# Computed effects of replacements in an antibody Fv against the protein CrdC

## The starting design and how it sits

The target is the protein CrdC from *Archangium gephyra*; the sequence shown may be one domain of it. The binder is an antibody Fv, a heavy and a light variable domain. Target residues are written plainly (His26), and binder residues carry the prefix H: or L:. Numbering runs sequentially along each chain shown, so it does not follow an antibody numbering scheme.

Target, CrdC: MATGSRSITGMLLCRAGHQRVAFSAHEVATIESPGTFGGLAGSACQAFGAATGAERILVAASGEAVGVDALEIDSEPHTVLPAPTVLERVAGGSLRGFVQLRGGLWPLMSLVEFGRFLAPGAREAA

Starting design: VH: QVQLQESGPGLVKPSETLSLTCSVSGGSVSSYQSTWIRQPPGKGLEWVGYINRLKHERYNPSLKSRITISVAPSKNHFSLELTSMTAADTAVYYCARTEVSDDILVEYWGQGTLVTVSS VL: DIVMTQSPVSLPVTPGEPASISCNSSQSSLDEYYFVILDWYLQKPGQSPKLMIYLFSINVFGVPDRFSGSGSGTDFTLKISRVEAEDVGVYYCMQKINFLYTFGPGTRVDIK

Modelled complex:
């Protein structure tokens, strides 16, 4: 490979239920509350069994939305570790890799792809 | 390479409706927040409103009853209508769009167009 | 109502010196865990505004690392470690809360 490692600067470090997940910050257009978001606020909560009533909703500029329980911003550069091929296939493009931080391994997710995956139209007819 | 260009009248009479159009060229239609901002001469910036890809609309509460923002996808335009214009609405009006390409956030602005409300 | 303040209103600088601009928003009746997003814009003389920093601390691609943002809650700071002549203009913070965008009143940065 011409470049051996990938790097990311700017992440949202999130908790959804018992899961730690990171998103690329540049994909986030707004962060909203369930009480004020009129769209499909519950899609991420359904996938992760997120805590009830305490969600923050990450909304991409293209409109995809993912609910999480808590978040904070990380503005430092981090090395992105590649995911095993089998995990990339199962995640359908939502998983970008992993970052090592705070004594743990955090999946780095695409907000746009994960939000599309969680959309109710992707799981069932209305 | 995305370019935004505002067009519309430079002079509007009191009580009339302002109608502005923002033309988007040279870019991906994957951008999602089409926004209007204004700046009274010699003063600061004021957000007017936006419309996103999902057609969610948000407007400045002080202007909300007078604003309509709409999209014309076939012409790659979006528009602002502001009713019941007064001298307080004299400003440079900007359009803007936010895009993400190759994991890079970019925000494009038009050059702005001065709208004067004069009897 | 959300009120944004910026200080100072005007900041004369000498090239090579550091500069610091503060932005503060009034607290509303919102839930304490509601996250406030704050961006920084620069409007150079005769130009349209340009987004410099988003999510209070992340530089837009191409923005020099001499610019840095920080803050928490309702108090935010933009710092320029070494001011250059091209950095003059009006700096605006913009808060995103409850789907509403509110600009601060601006801080004018000029060369002494």
């Amino acid at each position: 490979m011409a470049t051996g490692s990938r790097s990311i600067t700017g992440m949202l470090l999130c908790r959804a239920g018992h899961q730690r997940v990171a998103f690329s910050a540049h994909e986030v257009a707004t962060i909203e509350s369930p009480g004020t978001f009129g769209g499909l606020a519950g899609s991420a909560c359904q996938a992760f069994g997120a805590a009830t009533g305490a969600e923050r909703i990450l909304v991409a500029a293209s409109g995809e939305a993912v609910g999480v329980d808590a978040l904070e911003i990380d503005s430092e550069p981090h090395t992105v570790l590649p995911a095993p091929t089998v995990l990339e296939r199962v995640a359908g493009g939502s998983l970008r890799g992993f970052v090592q931080l705070r004594g743990g391994l955090w999946p780095l997710m695409s907000l746009v792809e994960f939000g599309r995956f969680l959309a109710p139209g992707a799981r069932e007819a209305a | 390479q995305v370019q935004l260009q505002e067009s519309g009248p430079g002079l509007v009479k009191p009580s009339e409706t302002l109608s502005l159009t923002c033309s988007v060229s040279g870019g991906s239609v994957s951008s999602y927040q089409s926004t209007w901002i204004r700046q009274p001469p010699g003063k600061g910036l004021e957000w007017v409103g936006y419309i996103n890809r999902l057609k969610h609309e948000r407007y400045n509460p002080s202007l909300k009853s007078r604003i309509t923002i709409s999209v014309a996808p076939s012409k790659n335009h979006f528009s602002l209508e502001l009713t019941s214009m007064t001298a307080a609405d004299t400003a440079v009006y900007y359009c803007a769009r936010t895009e993400v390409s190759d994991d890079i956030l970019v925000e494009y602005w038009g050059q702005g167009t001065l709208v004067t409300v004069s009897s | 109502d959300i009120v944004m303040t910026q200080s100072p209103v005007s900041l004369p600088v000498t090239p090579g010196e550091p500069a610091s601009i503060s932005c503060n928003s009034s607290q509303s009746s919102l839930d304490e865990y509601y996250f406030v997003i704050l961006d920084w814009y620069l409007q150079k003389p005769g130009q349209s505004p340009k987004l410099m920093i988003y999510l209070f601390s992340i530089n837009v691609f191409g923005v020099p690392d001499r610019f840095s943002g920080s803050g928490s809650g309702t108090d935010f700071t933009l710092k320029i470690s070494r001011v250059e002549a091209e950095d003059v203009g009006v700096y605006y913070c913009m808060q995103k809360i409850n789907f509403l965008y509110t600009f601060g009143p601006g801080t004018r940065v000029d060369i002494k």

Everything reported here is computed: a model predicts each structure, and its own rating of the interface, not a laboratory measurement, decides how a mutant fares.

In the predicted complex the heavy chain covers two areas. In CDR-H2, H:Arg53 forms a salt bridge with Glu64 and hydrogen-bonds to the backbone of Ser62, while H:Leu54 lies against Gly63. In CDR-H3, H:Val100, H:Asp103 and H:Leu105 gather around His26, and H:Asp103 also pairs with Arg96.

The light chain covers a greasier surface. L:Phe35, L:Leu55, L:Phe56 and L:Ile58 all meet Ile73, with L:Phe35 also reaching Ile31 and Leu71. L:Ile37 rests on Thr30 and Ile31. In CDR-L3, L:Lys96 hydrogen-bonds to the backbone of Ala29, and L:Phe99 lies against Glu32, Thr36 and Phe37. This design is the first running best.

## Light-chain CDR1 and CDR2, and the CDR-H3 tip

The mutant with L:Tyr33Asn, L:Tyr34Ile and L:Ile58Val ranks level with the running best, which stays unchanged. In CDR-L1, L:Tyr33 gives a backbone hydrogen bond to Arg56, and L:Asn33 keeps only a marginal contact there. L:Tyr34 touches Ser33, whereas L:Ile34 holds nothing consistently. In CDR-L2, valine at 58 stays against Gly10 but exchanges Ile73 for Thr9. A new backbone-to-backbone hydrogen bond between H:Leu54 and Ser62 may offset these small losses.

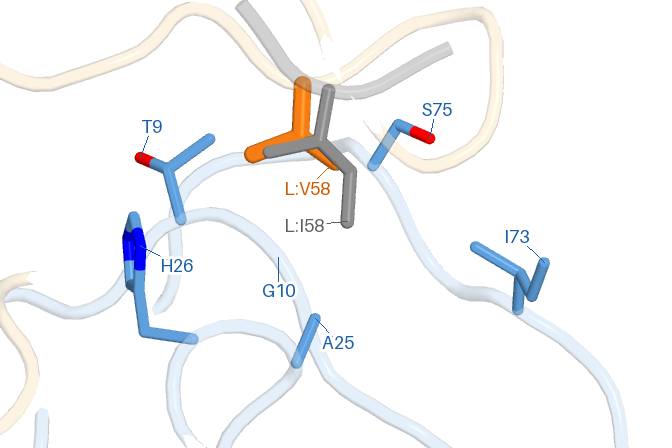
Close-up of L:Ile58Val near Thr9, Gly10, Ala25, His26, Ile73 and Ser75, with the old side chain gray, the new one orange and the target's residues blue. Throughout, dashed lines are the polar contacts of just the one model drawn; a bond that most other predictions lack is treated as absent in the text.

The mutant pairing H:Leu105Arg with L:Tyr33Asp comes out ahead in the prediction, and both replacements are carried forward. H:Leu105, in CDR-H3, only rests on His26. H:Arg105 keeps that contact and adds side-chain hydrogen bonds to the backbone of His26 and Val28. L:Asp33 loses the tyrosine's hydrogen bond to Arg56 and scarcely meets that residue. The likelier contributor is the arginine, since a polar side chain can bond to exposed backbone and leucine cannot, but the two replacements are not separated.

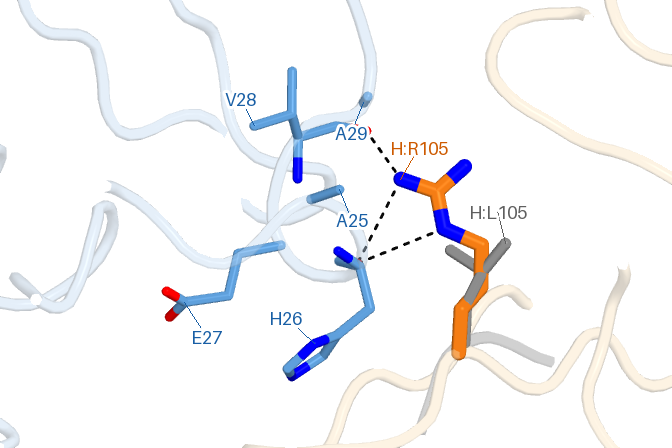
Close-up of H:Leu105Arg beside Ala25, His26, Glu27, Val28 and Ala29.

## Heavy-chain loops over Gly63 and His26

H:Leu54Tyr, made alone in CDR-H2, leaves predicted affinity essentially where it was, and the running best keeps its leucine. H:Leu54 lies on Gly63 and Glu64 and shares a backbone-to-backbone hydrogen bond with Ser62. H:Tyr54 covers Ser62, Gly63 and Glu64 and gains a hydrogen bond to Glu64, but the backbone pairing disappears. One polar contact seems to be traded for another.

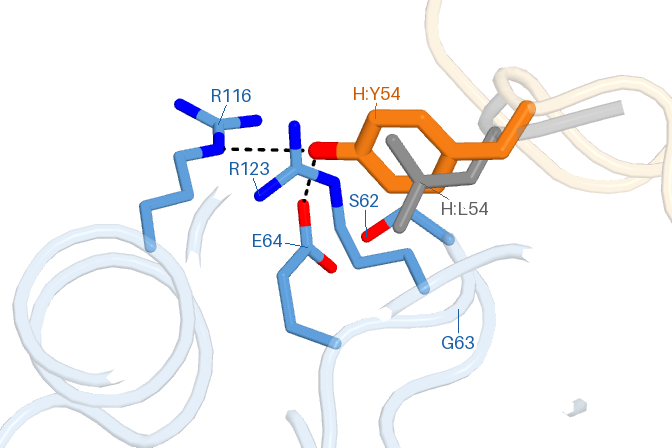
Close-up of H:Leu54Tyr with Ser62, Gly63, Glu64, Arg116 and Arg123.

H:Ile104Phe, in CDR-H3, is computed to be neutral and is not kept. Isoleucine grazes His26, and so does phenylalanine. A larger aromatic side chain probably brings little when it makes no fuller contact than the one it replaces.

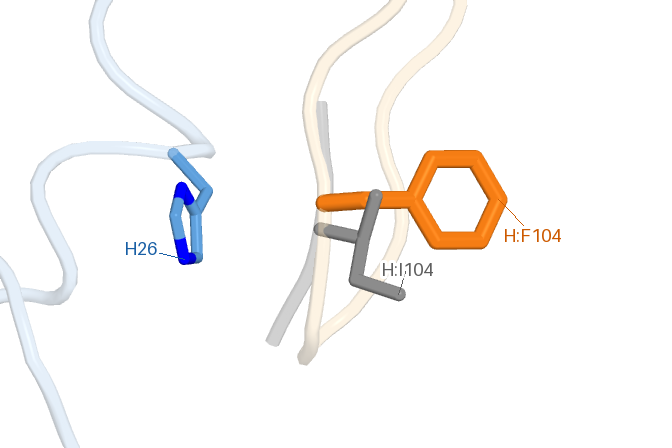
Close-up of H:Ile104Phe next to His26.

The mutant combining H:Val100Tyr, H:Arg105Tyr and L:Asp33Trp comes out behind in the prediction, so the running best stands. H:Val100 sits against His26 and Glu27. H:Tyr100 keeps Glu27, leaves His26, and picks up Ala61, Val112 and a hydrogen bond to Ser62. H:Tyr105 still covers His26 but loses the arginine's hydrogen bonds to the backbone of His26 and Val28. L:Trp33 moves from the edge of Arg56 onto Ala54. The lost backbone bonds may contribute, though three replacements made together cannot be told apart.

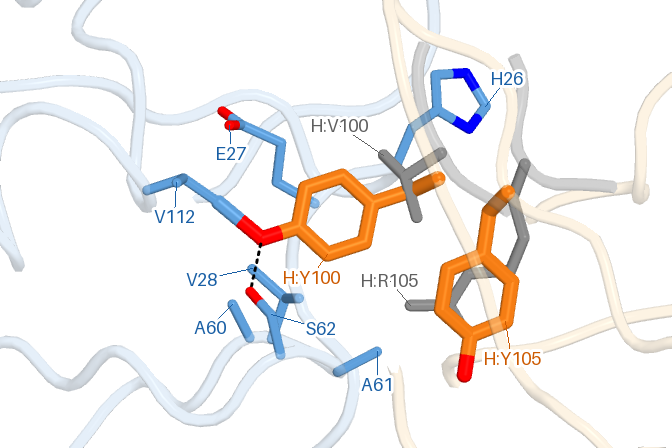
Close-up of H:Val100Tyr and H:Arg105Tyr with His26, Glu27, Val28, Ala60, Ala61, Ser62 and Val112.

## CDR-L3 and the light-chain hydrophobic patch

L:Phe99Gly, a single replacement in CDR-L3, is computed to be highly favorable: the mutant ranks far higher and becomes the running best. L:Phe99 lies on Glu32, Phe37 and Val59 and gives a backbone hydrogen bond to Glu32. L:Gly99 has only faint contact with Thr30 and Glu32, so the local count of interactions falls. The heavy chain, however, gains elsewhere. H:Gln33 forms a backbone-to-backbone hydrogen bond with Ala61, H:His56 settles on Phe37, and H:Arg58 forms a salt bridge with Glu32. A plausible reading is that removing a bulky side chain makes room for these heavy-chain contacts.

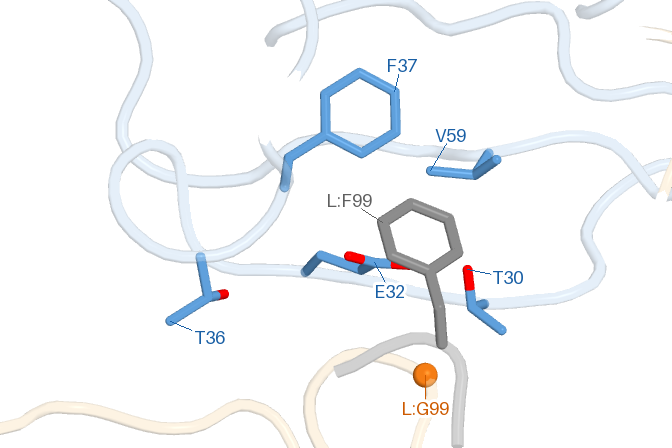
Close-up of L:Phe99Gly around Thr30, Glu32, Thr36, Phe37 and Val59.

L:Phe35Ile, in CDR-L1, brings a predicted loss, and phenylalanine stays. L:Phe35 covers Ile31, Arg56 and Leu71; isoleucine keeps the two hydrophobic neighbors but no longer reaches Arg56. Farther away, the salt bridge from H:Asp103 to Arg96 and the hydrogen bond from L:Asn98 to Thr36 also vanish. The smaller, non-aromatic side chain probably covers this patch less well.

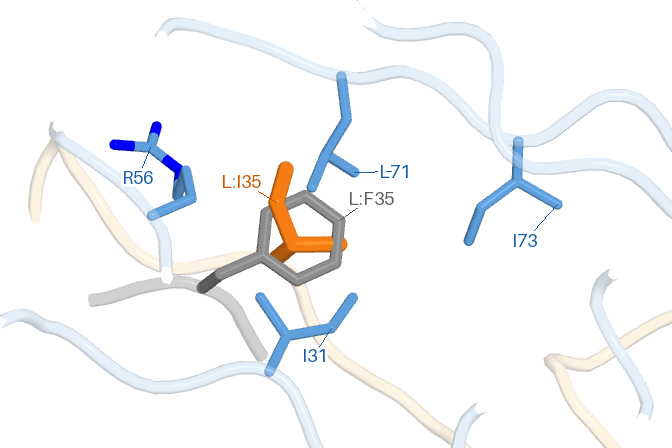
Close-up of L:Phe35Ile with Ile31, Arg56, Leu71 and Ile73.

The mutant joining H:Ile104Phe to L:Phe56Tyr ranks about even with the running best, and neither replacement is adopted. H:Phe104 again only skims His26. In CDR-L2, L:Tyr56 lies on Ile73 just as L:Phe56 does, an aromatic ring being present in both. L:Phe35 and L:Leu55 gain contact with Ile73, while the backbone hydrogen bonds from H:Gln33 to Ala61 and from H:Asp103 to His26 are lost. These shifts may cancel.

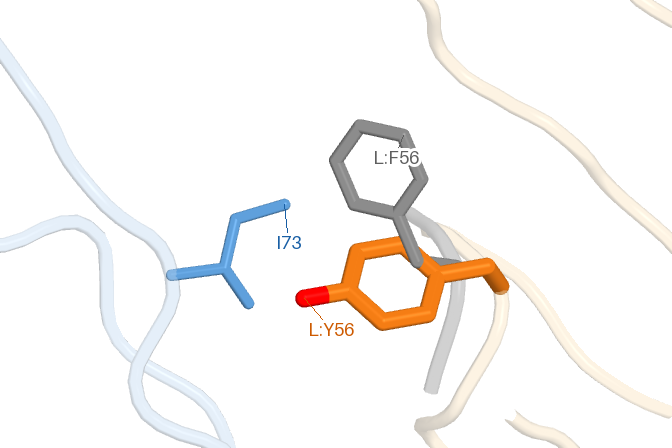
Close-up of L:Phe56Tyr against Ile73.

## CDR-H2 by Arg123, and both chains around it

The mutant with H:Arg53Gly, H:Leu54Tyr and L:Ile37Gln comes out ahead in the prediction, and all three replacements are carried forward. H:Arg53 has a salt bridge with Glu64 but also sits close to the like-charged Arg116; H:Gly53 gives up both and just brushes Ser62 and Arg123. H:Tyr54 now spreads over Ser62, Gly63, Glu64, Ala122 and Arg123, with a hydrogen bond to Glu64. H:Ser30 adds a backbone hydrogen bond to Arg123.

On the light chain, L:Gln37 stays on Thr30 and Ile31, as isoleucine does, and its side chain also hydrogen-bonds to the backbone of Ala29 and Ile31. H:Leu54Tyr is neutral when made alone beside H:Arg53, so the gain probably needs the other replacements or the altered background. Which of them matters most is not resolved.

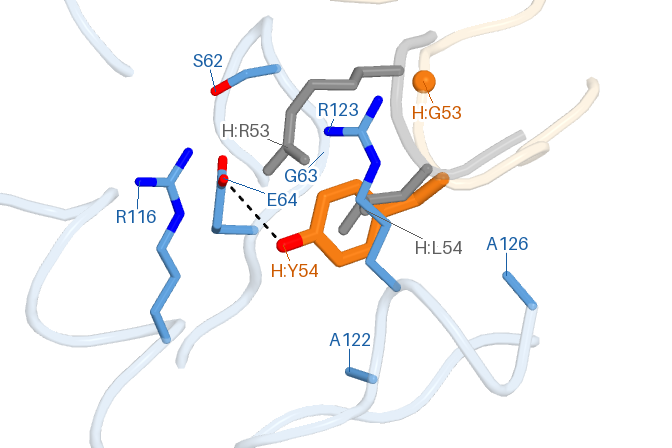
Close-up of H:Arg53Gly and H:Leu54Tyr with Ser62, Gly63, Glu64, Arg116, Ala122, Arg123 and Ala126.

The mutant carrying H:Ser101Thr, H:Arg105Asp and L:Ser57Asp shows no clear change in predicted affinity, and the running best is retained. H:Thr101 gains a backbone hydrogen bond to His26, where serine has no lasting contact. H:Asp105 still touches His26 but loses the arginine's bond to the backbone of Val28. L:Asp57, in CDR-L2, gains a hydrogen bond to Ser75. Against these gains, the salt bridges from H:Asp103 to Arg6 and from L:Asp33 to Arg56 are lost. The level result may reflect this exchange.

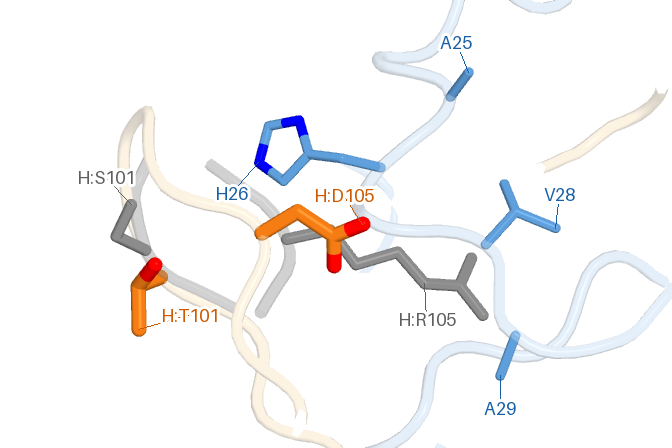
Close-up of H:Ser101Thr and H:Arg105Asp near Ala25, His26, Val28 and Ala29.

The mutant with H:Ser31Pro and H:Arg58Lys is also computed to be neutral, and neither replacement is kept. In CDR-H1, H:Ser31 has slight contact with Ser62, whereas H:Pro31 lies against Arg123; the backbone hydrogen bond from H:Ser30 to Arg123 disappears. In CDR-H2, H:Lys58 preserves both the salt bridge with Glu32 and the hydrogen bond to the backbone of Thr36. That fits the positive charge shared by lysine and arginine.

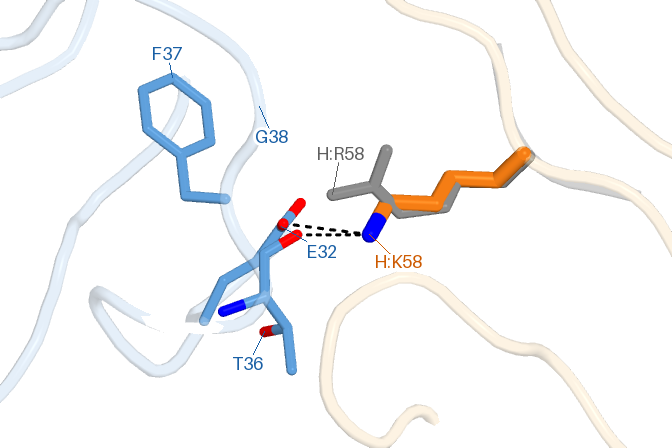
Close-up of H:Arg58Lys with Glu32, Thr36, Phe37 and Gly38.

## CDR-H3 at His26 and the heavy-chain center

H:Arg105Lys, made alone, ranks on a par with the running best, which keeps arginine. Lysine stays on His26 and still hydrogen-bonds to the backbone of Val28, as expected of another long, positively charged side chain. The salt bridge between H:Asp103 and Arg6 is lost, with little apparent cost.

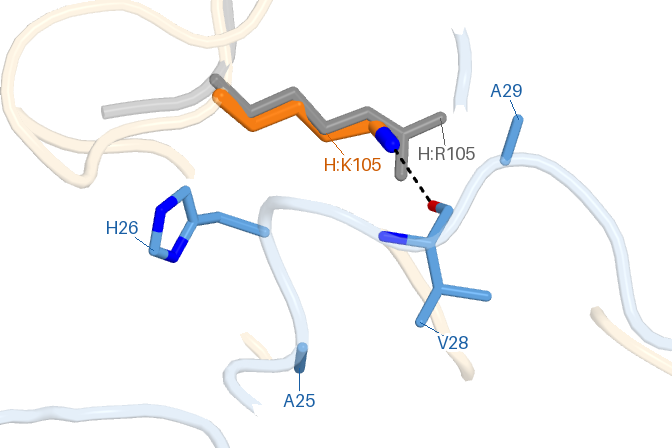
Close-up of H:Arg105Lys beside Ala25, His26, Val28 and Ala29.

The mutant pairing H:Gln33Trp with H:Gly53Glu falls far behind in the prediction, and the running best is unchanged. In CDR-H1, H:Gln33 has a backbone-to-backbone hydrogen bond with Ala61; H:Trp33 replaces it with contacts on Ala29, Thr30 and Ala61. H:Glu53 barely meets Ser62 and no longer touches Arg123. H:Tyr54 loses Ala122 and Arg123, and H:Ser30 loses its bond to Arg123. Tryptophan's bulk may disturb the fit here, but the share owed to each replacement is unknown.

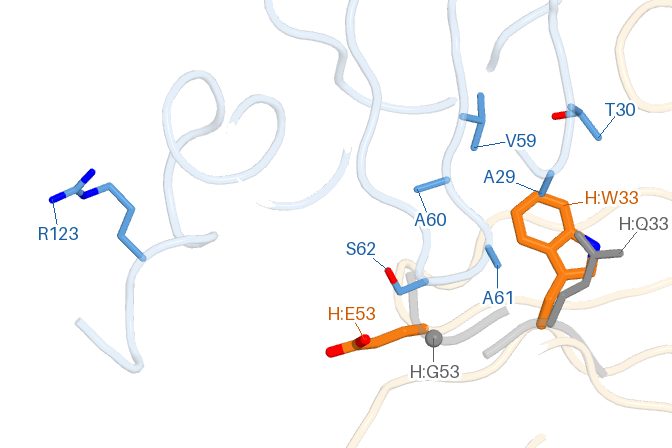
Close-up of H:Gln33Trp and H:Gly53Glu with Ala29, Thr30, Val59, Ala60, Ala61, Ser62 and Arg123.

The mutant with H:Tyr54Phe and H:Thr98Asn holds level in the prediction, and neither replacement is taken up. H:Phe54 keeps every packing contact of the tyrosine, from Ser62 to Arg123, but lacks the hydroxyl and loses the hydrogen bond to Glu64. H:Asn98, in CDR-H3, stays on Ala61 as threonine does. H:Gly53 gains a backbone-to-backbone bond with Ser62, while H:Ser30, H:Arg58 and H:Asp103 each lose a polar contact. The preserved aromatic packing may explain why so little changes.

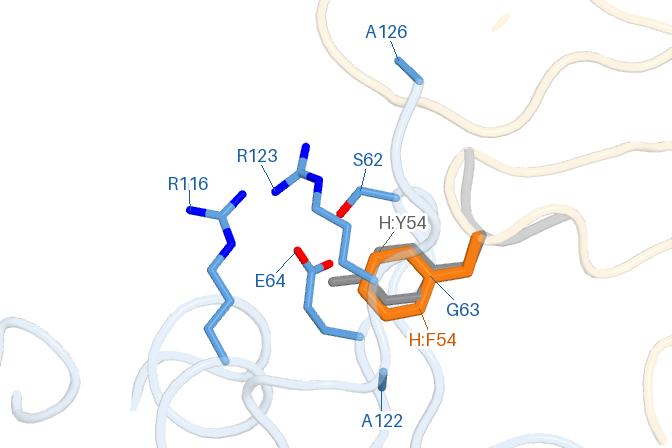
Close-up of H:Tyr54Phe with Ser62, Gly63, Glu64, Arg116, Ala122, Arg123 and Ala126.

The overall best is therefore the mutant that introduced H:Arg53Gly, H:Leu54Tyr and L:Ile37Gln on top of H:Leu105Arg, L:Tyr33Asp and L:Phe99Gly. It ranks far higher than the starting design in the prediction.

Final design: VH: QVQLQESGPGLVKPSETLSLTCSVSGGSVSSYQSTWIRQPPGKGLEWVGYINGYKHERYNPSLKSRITISVAPSKNHFSLELTSMTAADTAVYYCARTEVSDDIRVEYWGQGTLVTVSS VL: DIVMTQSPVSLPVTPGEPASISCNSSQSSLDEDYFVQLDWYLQKPGQSPKLMIYLFSINVFGVPDRFSGSGSGTDFTLKISRVEAEDVGVYYCMQKINGLYTFGPGTRVDIK

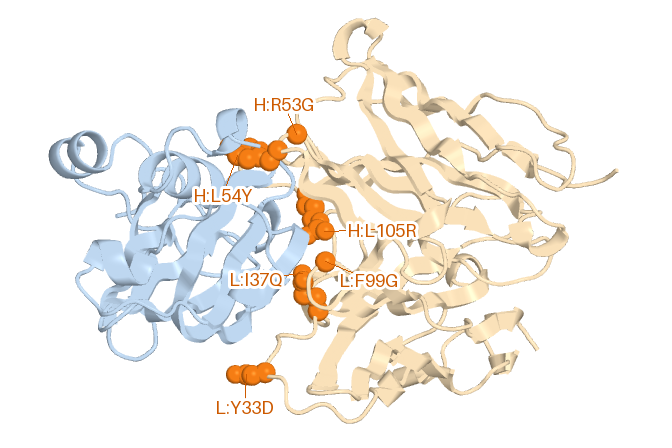
The whole final complex, with the target pale blue, the binder pale orange and the side chains that differ from the start shown as orange spheres.

## What this target wants from a binder

The clearest lesson concerns L:99. The predictions favor glycine over phenylalanine there by a large margin, even though glycine itself touches little. A side chain can make several contacts and still hold back the interface as a whole.

The hydrophobic patch of Ile31, Leu71 and Ile73 favors an aromatic residue at L:35, where isoleucine alone ranks lower. L:56 accepts phenylalanine or tyrosine. At L:37, glutamine suits the exposed backbone of Ala29 and Ile31, though its benefit is seen only in company.

Around His26 and Val28, H:105 appears in the better-ranked designs as arginine, and lysine serves equally well. Aspartate is tolerated alongside other replacements, so positive charge is not a strict need. Tyrosine at H:100 and H:105 appears only in a lower-ranked triple mutant, which is a caution rather than a verdict. H:104 has little influence.

Near Glu64 and Arg123, the predictions favor glycine at H:53 with an aromatic residue at H:54, where the tyrosine hydroxyl looks dispensable. H:58 should stay positively charged to face Glu32, and arginine and lysine both do this. The combination to avoid is tryptophan at H:33 with glutamate at H:53, although which of the two does the harm remains open.